# Nanobody mutations at the surface of a Synechococcus Orf172-domain protein

The target was the bacteriophage T5 Orf172 DNA-binding domain-containing protein from Synechococcus.

Target sequence: MDLNGILLSPQLIKDHLQELMKPGKPYKREELIDLVKERHLQAGGILAQASIISQFKKGLQMMKNNGDIENPLPRYWRIPPNELIEEPAEHEDEPVKEPAEPKVELTVGDGAEKVYGWYYPAYRKLSISEGKNRFPIKVGCTTRNAEQRVQESCGTAPEQPVLGFVAHVDESAIWERFIHSSLTLDGWKRYNSNGNEWFDTSLEELHKIVSLKLAEIERAKKARIADSPPSDNDG

Starting nanobody, numbered sequentially rather than by an antibody scheme: QVQLVESGGGLVQAGGSLRLSCAASGFTYPPNFMAWYRQAPGKEREWVAAIDSFLNITKYADSVKGRFTISRDNAKNTVYLQMNSLKPEDTAVYYCYVSSLGEYWGQGTQVTVSA

The predicted pose of the binder on its target:
């Protein structure tokens, strides 16, 4: 197919994915982005000035809405298998599953880094027994796997920690400071705890803090884009 | 808009039973933590029972343990409080509480237990 000079668009992303993806095989979004870019450029197409990630998300959502693609695991995408009926004697009863990331109670955002909240179940259960949904939660950030960082942080505690909240953000250290400051100003910081990152909060409060600020950031980005004048004057 | 609608209150004789309901709507995510509180005239609001659907736990204040049962219908986002063996000291306005993207309180339903 000759795409001479045609900009990559969500519809073209869909078309490329249908040609590239093998039914039944899961792919990471980043892998698909690279494959689509390569295929589009090789066909003579050009890439848009706008973020390819945004257009890619639109293309994936279009396909998902139509039933053409599924999201079987976080950040993994798959064209539904189009299996023919196999010989009766060789049917698989159960699929072989890869180990999954632990389920996190609340998540938000789509950035490359993470801010997370983790806790010890005993403290949460105690708070519930007092009619409360606030309990000691440690708020940290990482550019890597949040579950691994929680395990590294828990020390020799007699109970396994639970990762309860993950925000996927860019600039996770700034986001961590924002959350810490917000909770501290509201009076929820714990003093005399191990470290300065423990707060008497809820998973829902953490989600709210991040969600509201993400919405503010998106609104501000739209305002800056709307205020970007054309570079040329009428001559 | 988030709404909590309580129902099921009323007048009952000591030893009787009532079942309170609280229908929750307007949440972006189904809330995991739901609870009942109560407030008798001239007293501070006190916790009665809580349910956490993620942990699959129920908890009760000592004063109601064994007599009250909290439960939830996740499909309807409705929490229930089954109150058995009611005593005059259970007389109060009962409030539904939901913790989600905020803290939300119902308007309350009156429970009156006569001697």
């Amino acid at each position: 197919m000759d795409l001479n000079g045609i900009l990559l668009s969500p519809q073209l992303i869909k078309d490329h994915l249908q040609e590239l993806m093998k039914p039944g095989k899961p792919y990471k979004r980043e892998e698909l982005i690279d494959l689509v870019k390569e295929r589009h450029l090789q066909a003579g197409g050009i890439l848009a000035q706008a973020s390819i990630i945004s257009q890619f998300k639109k293309g994936l959502q279009m396909m998902k809405n139509n039933g053409d693609i599924e999201n079987p695991l976080p950040r993994y995408w798959r064209i539904p298998p189009n299996e023919l009926i196999e010989e009766p004697a060789e049917h698989e009863d159960e699929p072989v599953k890869e180990p999954a990331e632990p389920k996190v109670e609340l998540t938000v955002g789509d950035g490359a880094e993470k801010v997370y909240g983790w806790y010890y179940p005993a403290y949460r259960k105690l708070s519930i027994s007092e009619g409360k949904n606030r309990f000691p939660i440690k708020v940290g950030c990482t550019t890597r796997n949040a579950e691994q960082r929680v395990q590294e942080s828990c020390g020799t505690a007699p109970e396994q920690p639970v990762l309860g909240f993950v925000a996927h953000v860019d600039e996770s250290a700034i986001w961590e400071r924002f959350i810490h400051s917000s909770l501290t100003l509201d009076g929820w910081k714990r003093y005399n705890s191990n470290g300065n990152e423990w707060f008497d909060t809820s998973l829902e409060e953490l989600h709210k803090i991040v969600s509201l600020k993400l919405a503010e950031i998106e609104r501000a980005k739209k305002a800056r884009i709307a205020d970007s004048p054309p570079s040329d004057n009428d001559g | 808009q988030v709404q909590l609608v309580e129902s099921g209150g009323g007048l009952v004789q000591a030893g009787g039973s009532l079942r309170l309901s609280c229908a929750a709507s307007g949440f972006t995510y189904p809330p995991n933590f739901m609870a009942w509180y109560r407030q008798a005239p001239g007293k501070e609001r006190e916790w009665v029972a809580a349910i956490d659907s993620f942990l699959n736990i129920t908890k009760y204040a000592d004063s109601v343990k064994g007599r009250f049962t909290i439960s939830r219908d996740n499909a309807k986002n409705t929490v229930y409080l089954q109150m058995n063996s009611l005593k005059p000291e259970d007389t109060a306005v009962y409030y539904c509480y939901v913790s989600s993207l905020g803290e939300y309180w119902g308007q309350g339903t009156q429970v009156t237990v006569s001697a």

All structures and binding outcomes here came from computational prediction, and none was measured experimentally.

## Across the three CDR loops

The first variant changed Glu103 to Ile in the binder's CDR3, and predicted binding was weaker. Glu103 had only grazed the target's Arg134, yet with isoleucine the nanobody could not be placed reliably. So marginal a contact did not explain the loss. The starting design remained the running best.

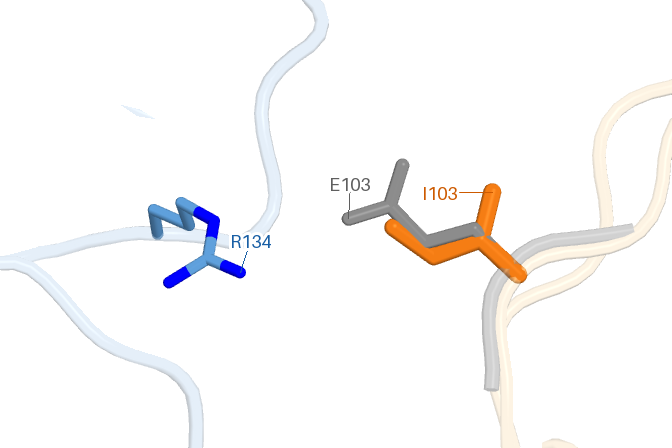
Glu103 to Ile near target Arg134, overlaid on the earlier pose, with the old side chain gray, the new one orange and the target blue. Each close-up shows one of several predicted models, with close polar atoms joined by dashes; some don't hold up in repeat predictions, and the text doesn't count them.

Mutating Asp52 to Trp in CDR2 was also expected to reduce affinity. The aspartate had formed a salt bridge with target Arg124 and rested against Ile128, despite lying near the like-charged Glu105. The tryptophan variant had no dependable binding mode, plausibly because a bulky, neutral ring could not replace that compact charge pair.

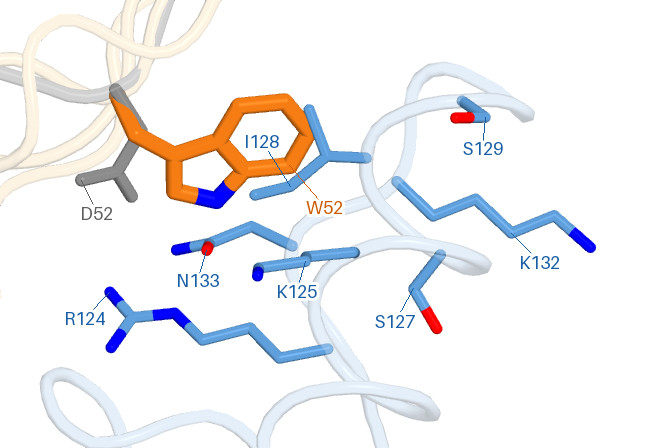
Asp52 to Trp, overlaid on the earlier pose, with target residues including Arg124, Lys125 and Ile128.

With Tyr29 to Leu in CDR1, predicted binding was stronger. Tyrosine had leaned on target His207, whereas leucine, in a shifted pose, also reached Leu106 and Glu204. The smaller aliphatic side chain probably fitted better between the target's strand and helix. This variant became the running best.

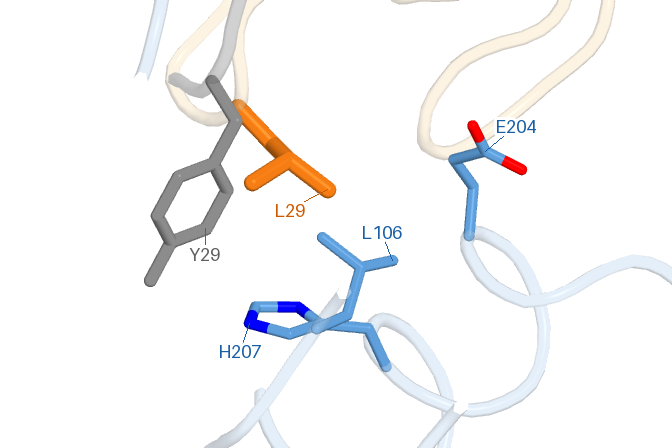
Tyr29 to Leu with target Leu106, Glu204 and His207, the old binder overlaid on the new pose.

Changing Leu55 to Phe in CDR2 made predicted binding much weaker. The ring kept leucine's contact with target Arg124 and added Tyr119 and Pro121, but the nanobody moved. Binder Leu29 left target Glu204, and binder Leu101 lost a backbone hydrogen bond to target Lys208. The extra local packing apparently came at the expense of the other loops.

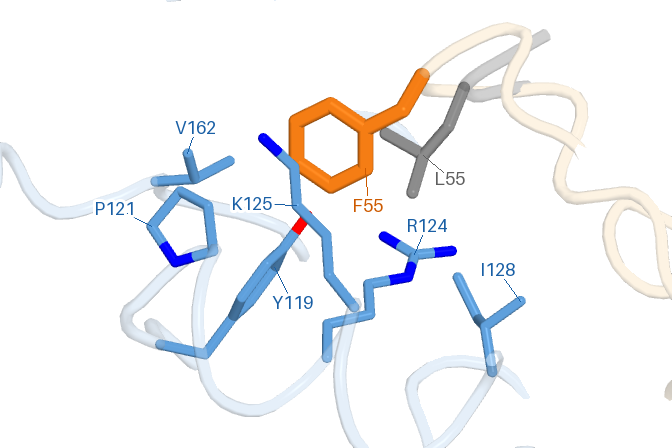
Leu55 to Phe among target residues including Tyr119, Pro121 and Arg124.

Leu101 to Gln in CDR3 was expected to reduce affinity sharply. Besides its backbone hydrogen bond, leucine had lain against target Lys208, and with glutamine no convincing complex emerged. Lysine has a long hydrocarbon stem, which may have suited a nonpolar neighbour better than an amide.

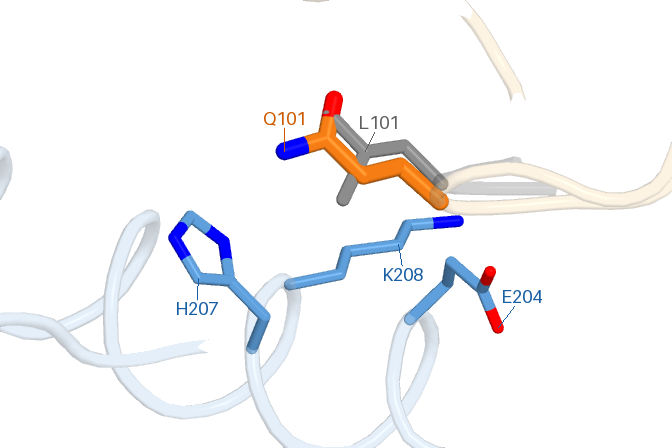
Leu101 to Gln, overlaid on the earlier pose, with target Glu204, His207 and Lys208.

## Around the target's Glu105 and Ile128

The next variant combined Phe54 to Arg and Lys59 to Gly in CDR2, and predicted binding was much stronger. Phe54 had simply rested on target Glu105. Arginine kept that contact and formed salt bridges with both Glu105 and Glu204, although it sat near the target's positive Arg124. Binder Lys59 had lain against target Ile128 and Ser129, which glycine hardly reached.

The pose shifted, bringing binder Ile57 onto target Ile128 and taking binder Leu29 off Glu204. Hydrogen bonds from binder Asn32 to target Glu105 and from framework Tyr37 to the target's Gly131 backbone also disappeared. The new salt bridges were an attractive explanation for the gain, but neither mutation was tried alone. Both entered the running best.

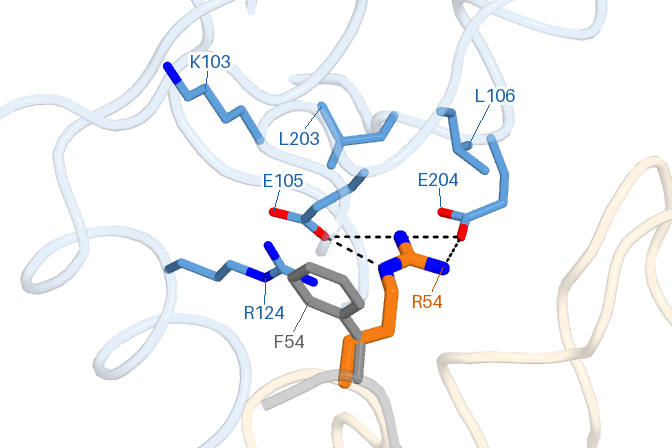
Phe54 to Arg with target residues including Glu105, Arg124 and Glu204.

After Asn32 to Arg in CDR1, predicted binding was much weaker. Asparagine had only brushed target Arg124 and Glu204. Arginine engaged target Glu105 through packing, a salt bridge and a hydrogen bond to its backbone, but it also approached Arg124, and binder Arg54 lost its bridge to Glu204. Another positive charge here seemed to upset the existing network.

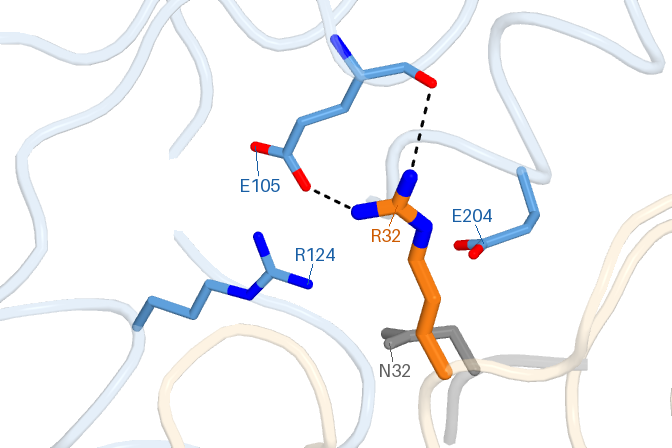
Asn32 to Arg with target Glu105, Arg124 and Glu204.

## The target's Asn133 loop and His207 helix

Together, Phe33 to Leu in CDR1 and Ser99 to Thr in CDR3 were expected to reduce affinity greatly. The phenyl ring had covered target Ile128, Gly131, Lys132 and Asn133, while the serine had hydrogen-bonded to Asn133. The variant could not be positioned with any certainty. Loss of the flat ring, crowding by threonine's methyl group, or both could have been responsible.

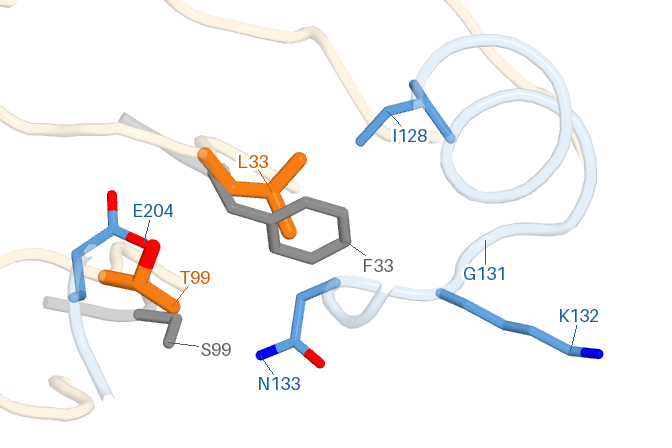
Phe33 to Leu and Ser99 to Thr with target Ile128, Gly131, Lys132, Asn133 and Glu204.

Leu101 to Trp in CDR3 was expected to enhance affinity. In the running best, leucine had contacted only target Lys208. Tryptophan spread along the helix over His207, Lys208, Ser211 and Leu212, with a hydrogen bond to His207 and a backbone hydrogen bond to Lys208. Binder Leu29 also regained target Glu204. The indole, broad and largely nonpolar but carrying a hydrogen-bond donor, appeared well matched to this surface, and Trp101 was carried forward.

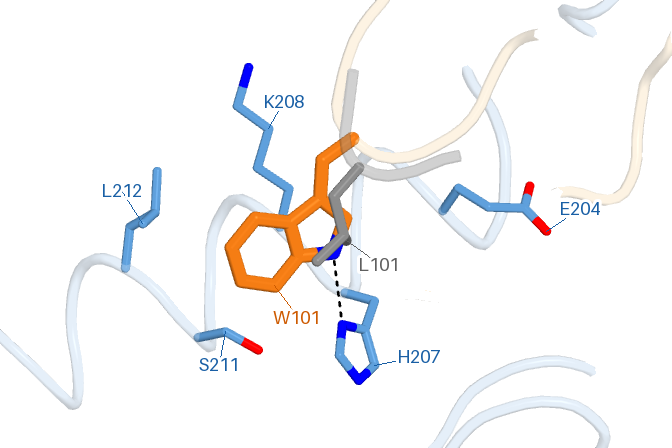
Leu101 to Trp with target Glu204, His207, Lys208, Ser211 and Leu212.

Pairing Ser99 to Val with Ser100 to Asp in CDR3 gave weaker predicted binding. Valine still touched target Asn133 but lacked the hydroxyl to hydrogen-bond with it. Aspartate, like the serine before it, only skimmed target Glu204, and framework Trp47 picked up target Ser129. The lost hydrogen bond or an acid placed near a glutamate might have accounted for the decline, but the two effects could not be separated.

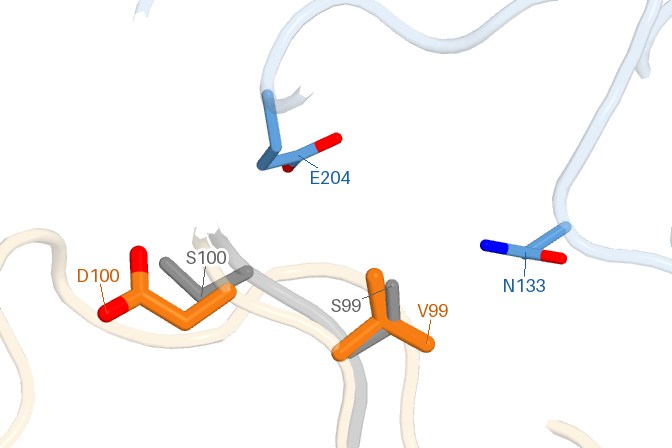
Ser99 to Val and Ser100 to Asp with target Asn133 and Glu204, the old binder overlaid on the new pose.

Phe33 to Trp in CDR1, made with Leu55 to Ala in CDR2, left predicted binding about the same. Tryptophan held the target loop from Gly131 to Asn133 but gave up Ile128, and alanine still reached target Arg124. Binder Ala50 took up contact with Ile128 as Asp52 lost it, while binder Trp47 and Ile57 gained target Ser129 and Arg124, respectively. These exchanges may have balanced out, and the running best was unchanged.

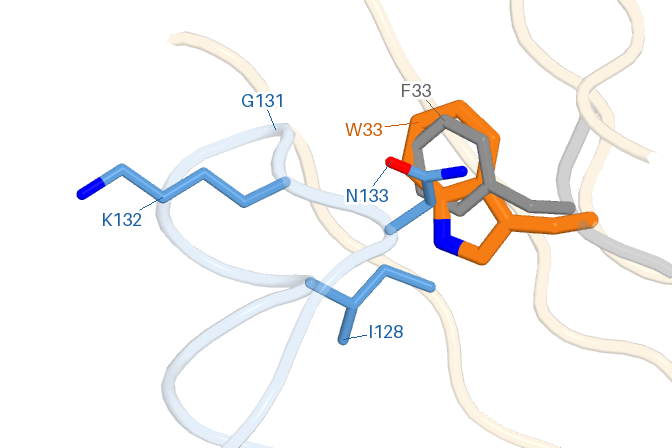
Phe33 to Trp with target Ile128, Gly131, Lys132 and Asn133.

On its own, Phe33 to Ile was expected to reduce affinity. Isoleucine retained target Ile128 and Asn133 but lost Gly131 and Lys132. New contacts, from binder Trp47 to target Ser129 and a hydrogen bond from binder Tyr97 to target Asn133, did not compensate. A branched aliphatic group presumably covered this loop less well than a ring.

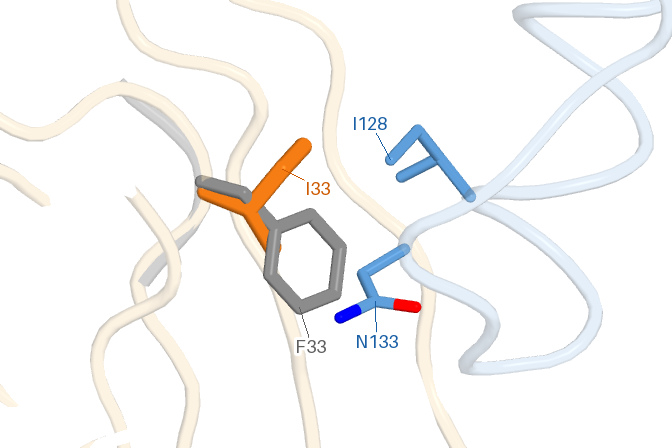
Phe33 to Ile with target Ile128 and Asn133, the old binder overlaid on the new pose.

With Phe33 to Tyr, predicted binding was essentially unchanged. The ring stayed on target Ile128, Lys132 and Asn133, and the contact with Gly131 became a hydrogen bond to its backbone. Binder Tyr97 also hydrogen-bonded to Asn133. Such bonds often do little more than replace bonds to water, which may be why they brought no clear gain. The running best kept Phe33.

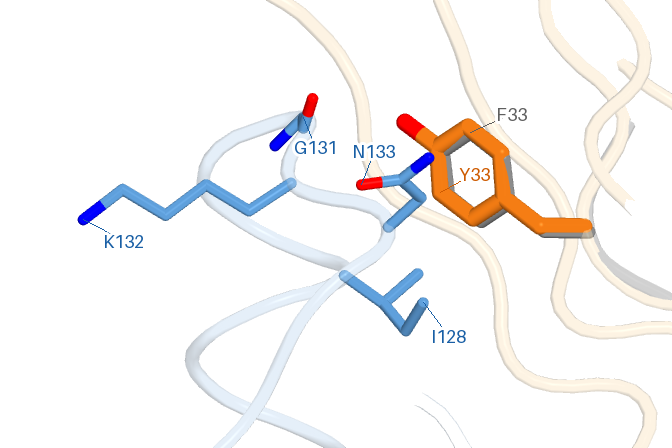
Phe33 to Tyr with target Ile128, Gly131, Lys132 and Asn133.

Mutating Trp101 to Ile in CDR3 made predicted binding much weaker. Isoleucine touched target His207 and Lys208 but lost the hydrogen bonds and fell short of Ser211 and Leu212. The pose moved, and binder Leu29 parted from target Glu204. This suggested that tryptophan's reach and hydrogen bonding mattered beyond its hydrophobicity.

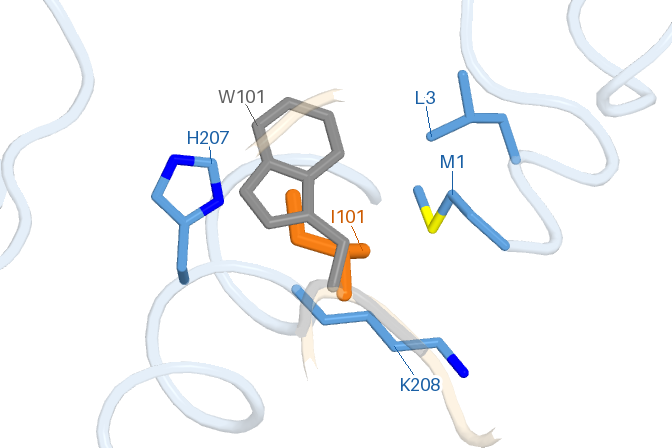
Trp101 to Ile with target Met1, Leu3, His207 and Lys208, the old binder overlaid on the new pose.

## Beside the target's Arg124 and Glu204

Asn32 to Asp in CDR1 was expected to reduce affinity. Where asparagine had made only glancing contact, aspartate formed a salt bridge with target Arg124 and a backbone hydrogen bond to Glu204. However, its charge lay close to target Glu105 and Glu204, and binder Arg54 lost its Glu204 bridge while settling against Arg124. Either charge at position 32 had thus cost the same bridge, suggesting that a neutral residue suited this mixed patch.

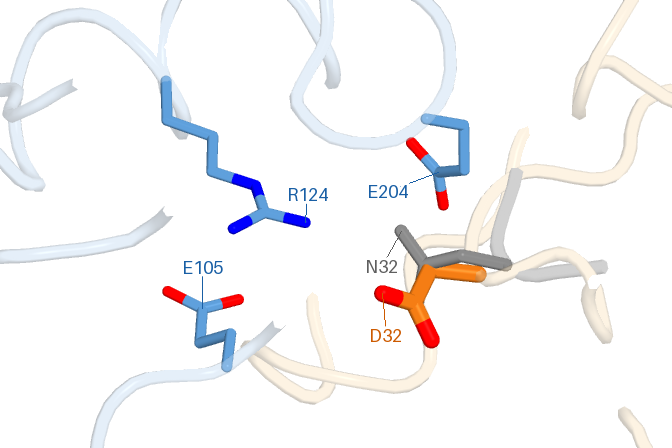
Asn32 to Asp with target Glu105, Arg124 and Glu204.

For Ser100 to Arg in CDR3, predicted binding was much weaker. Serine had scarcely met target Glu204, whereas arginine pressed against it without forming a salt bridge. The nanobody shifted, and its Leu29 lost target Leu106, Glu204 and His207. The long side chain probably displaced CDR1 from its site.

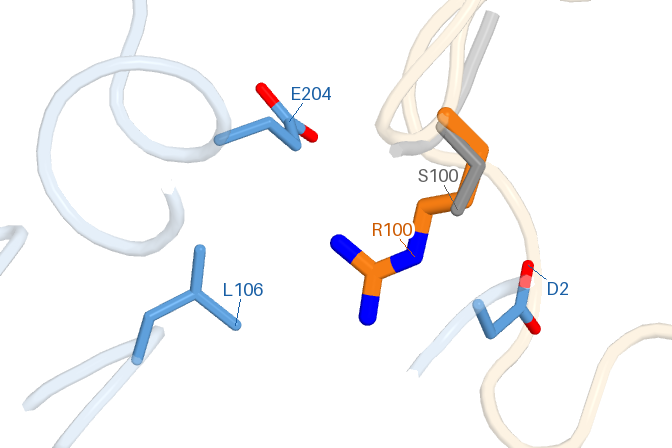
Ser100 to Arg with target Asp2, Leu106 and Glu204, the old binder overlaid on the new pose.

Leu55 to Ala in CDR2, this time alone, had no appreciable effect on predicted binding. Alanine preserved the contact with target Arg124, and binder Ile57 joined it there, so leucine's extra bulk seemed dispensable. The mutation was not kept.

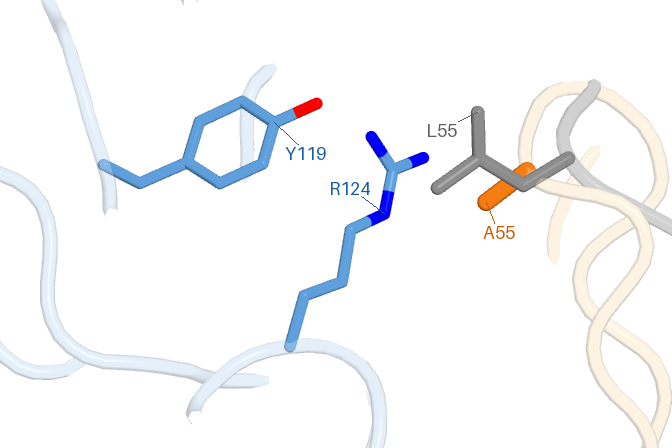
Leu55 to Ala with target Tyr119 and Arg124.

## The interface as a whole

The best design overall carried Tyr29 to Leu, Phe54 to Arg, Lys59 to Gly and Leu101 to Trp. Its predicted binding was much stronger than the starting nanobody's, and its interface was modelled with confidence.

Final sequence: QVQLVESGGGLVQAGGSLRLSCAASGFTLPPNFMAWYRQAPGKEREWVAAIDSRLNITGYADSVKGRFTISRDNAKNTVYLQMNSLKPEDTAVYYCYVSSWGEYWGQGTQVTVSA

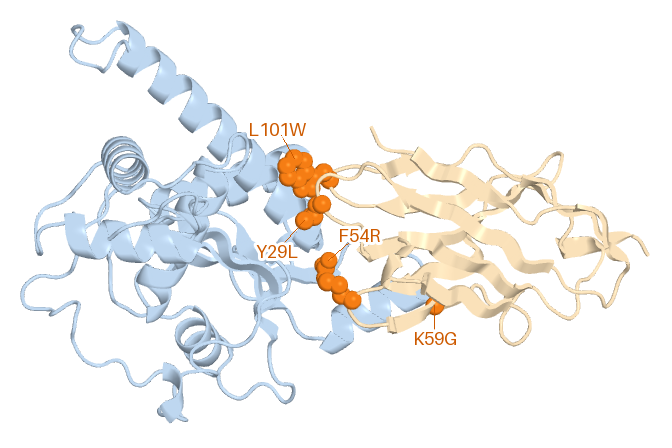
The whole final complex, with the target pale blue, the binder pale orange and the side chains that differ from the start as orange spheres.

Along the target's His207 helix, the predictions favored a broad, hydrogen-bonding tryptophan at binder position 101 and a compact leucine at 29. At the charged patch they favored binder Asp52 opposite target Arg124, and binder Arg54, tested only alongside Gly59, bridging target Glu105 and Glu204. The target's Asn133 loop was best served by an aromatic ring at binder position 33, probably helped by the hydroxyl of Ser99.

On the binder, the changes to avoid were a charge of either sign at 32, an aliphatic residue at 33, a smaller side chain at 101, and bulky replacements such as Trp52, Phe55 or Arg100. Glu103 was also preferred to isoleucine, for reasons the contacts did not reveal. Above all, the predictions disfavored local gains that pulled Leu29 off its site or broke the bridge from Arg54 to the target's Glu204.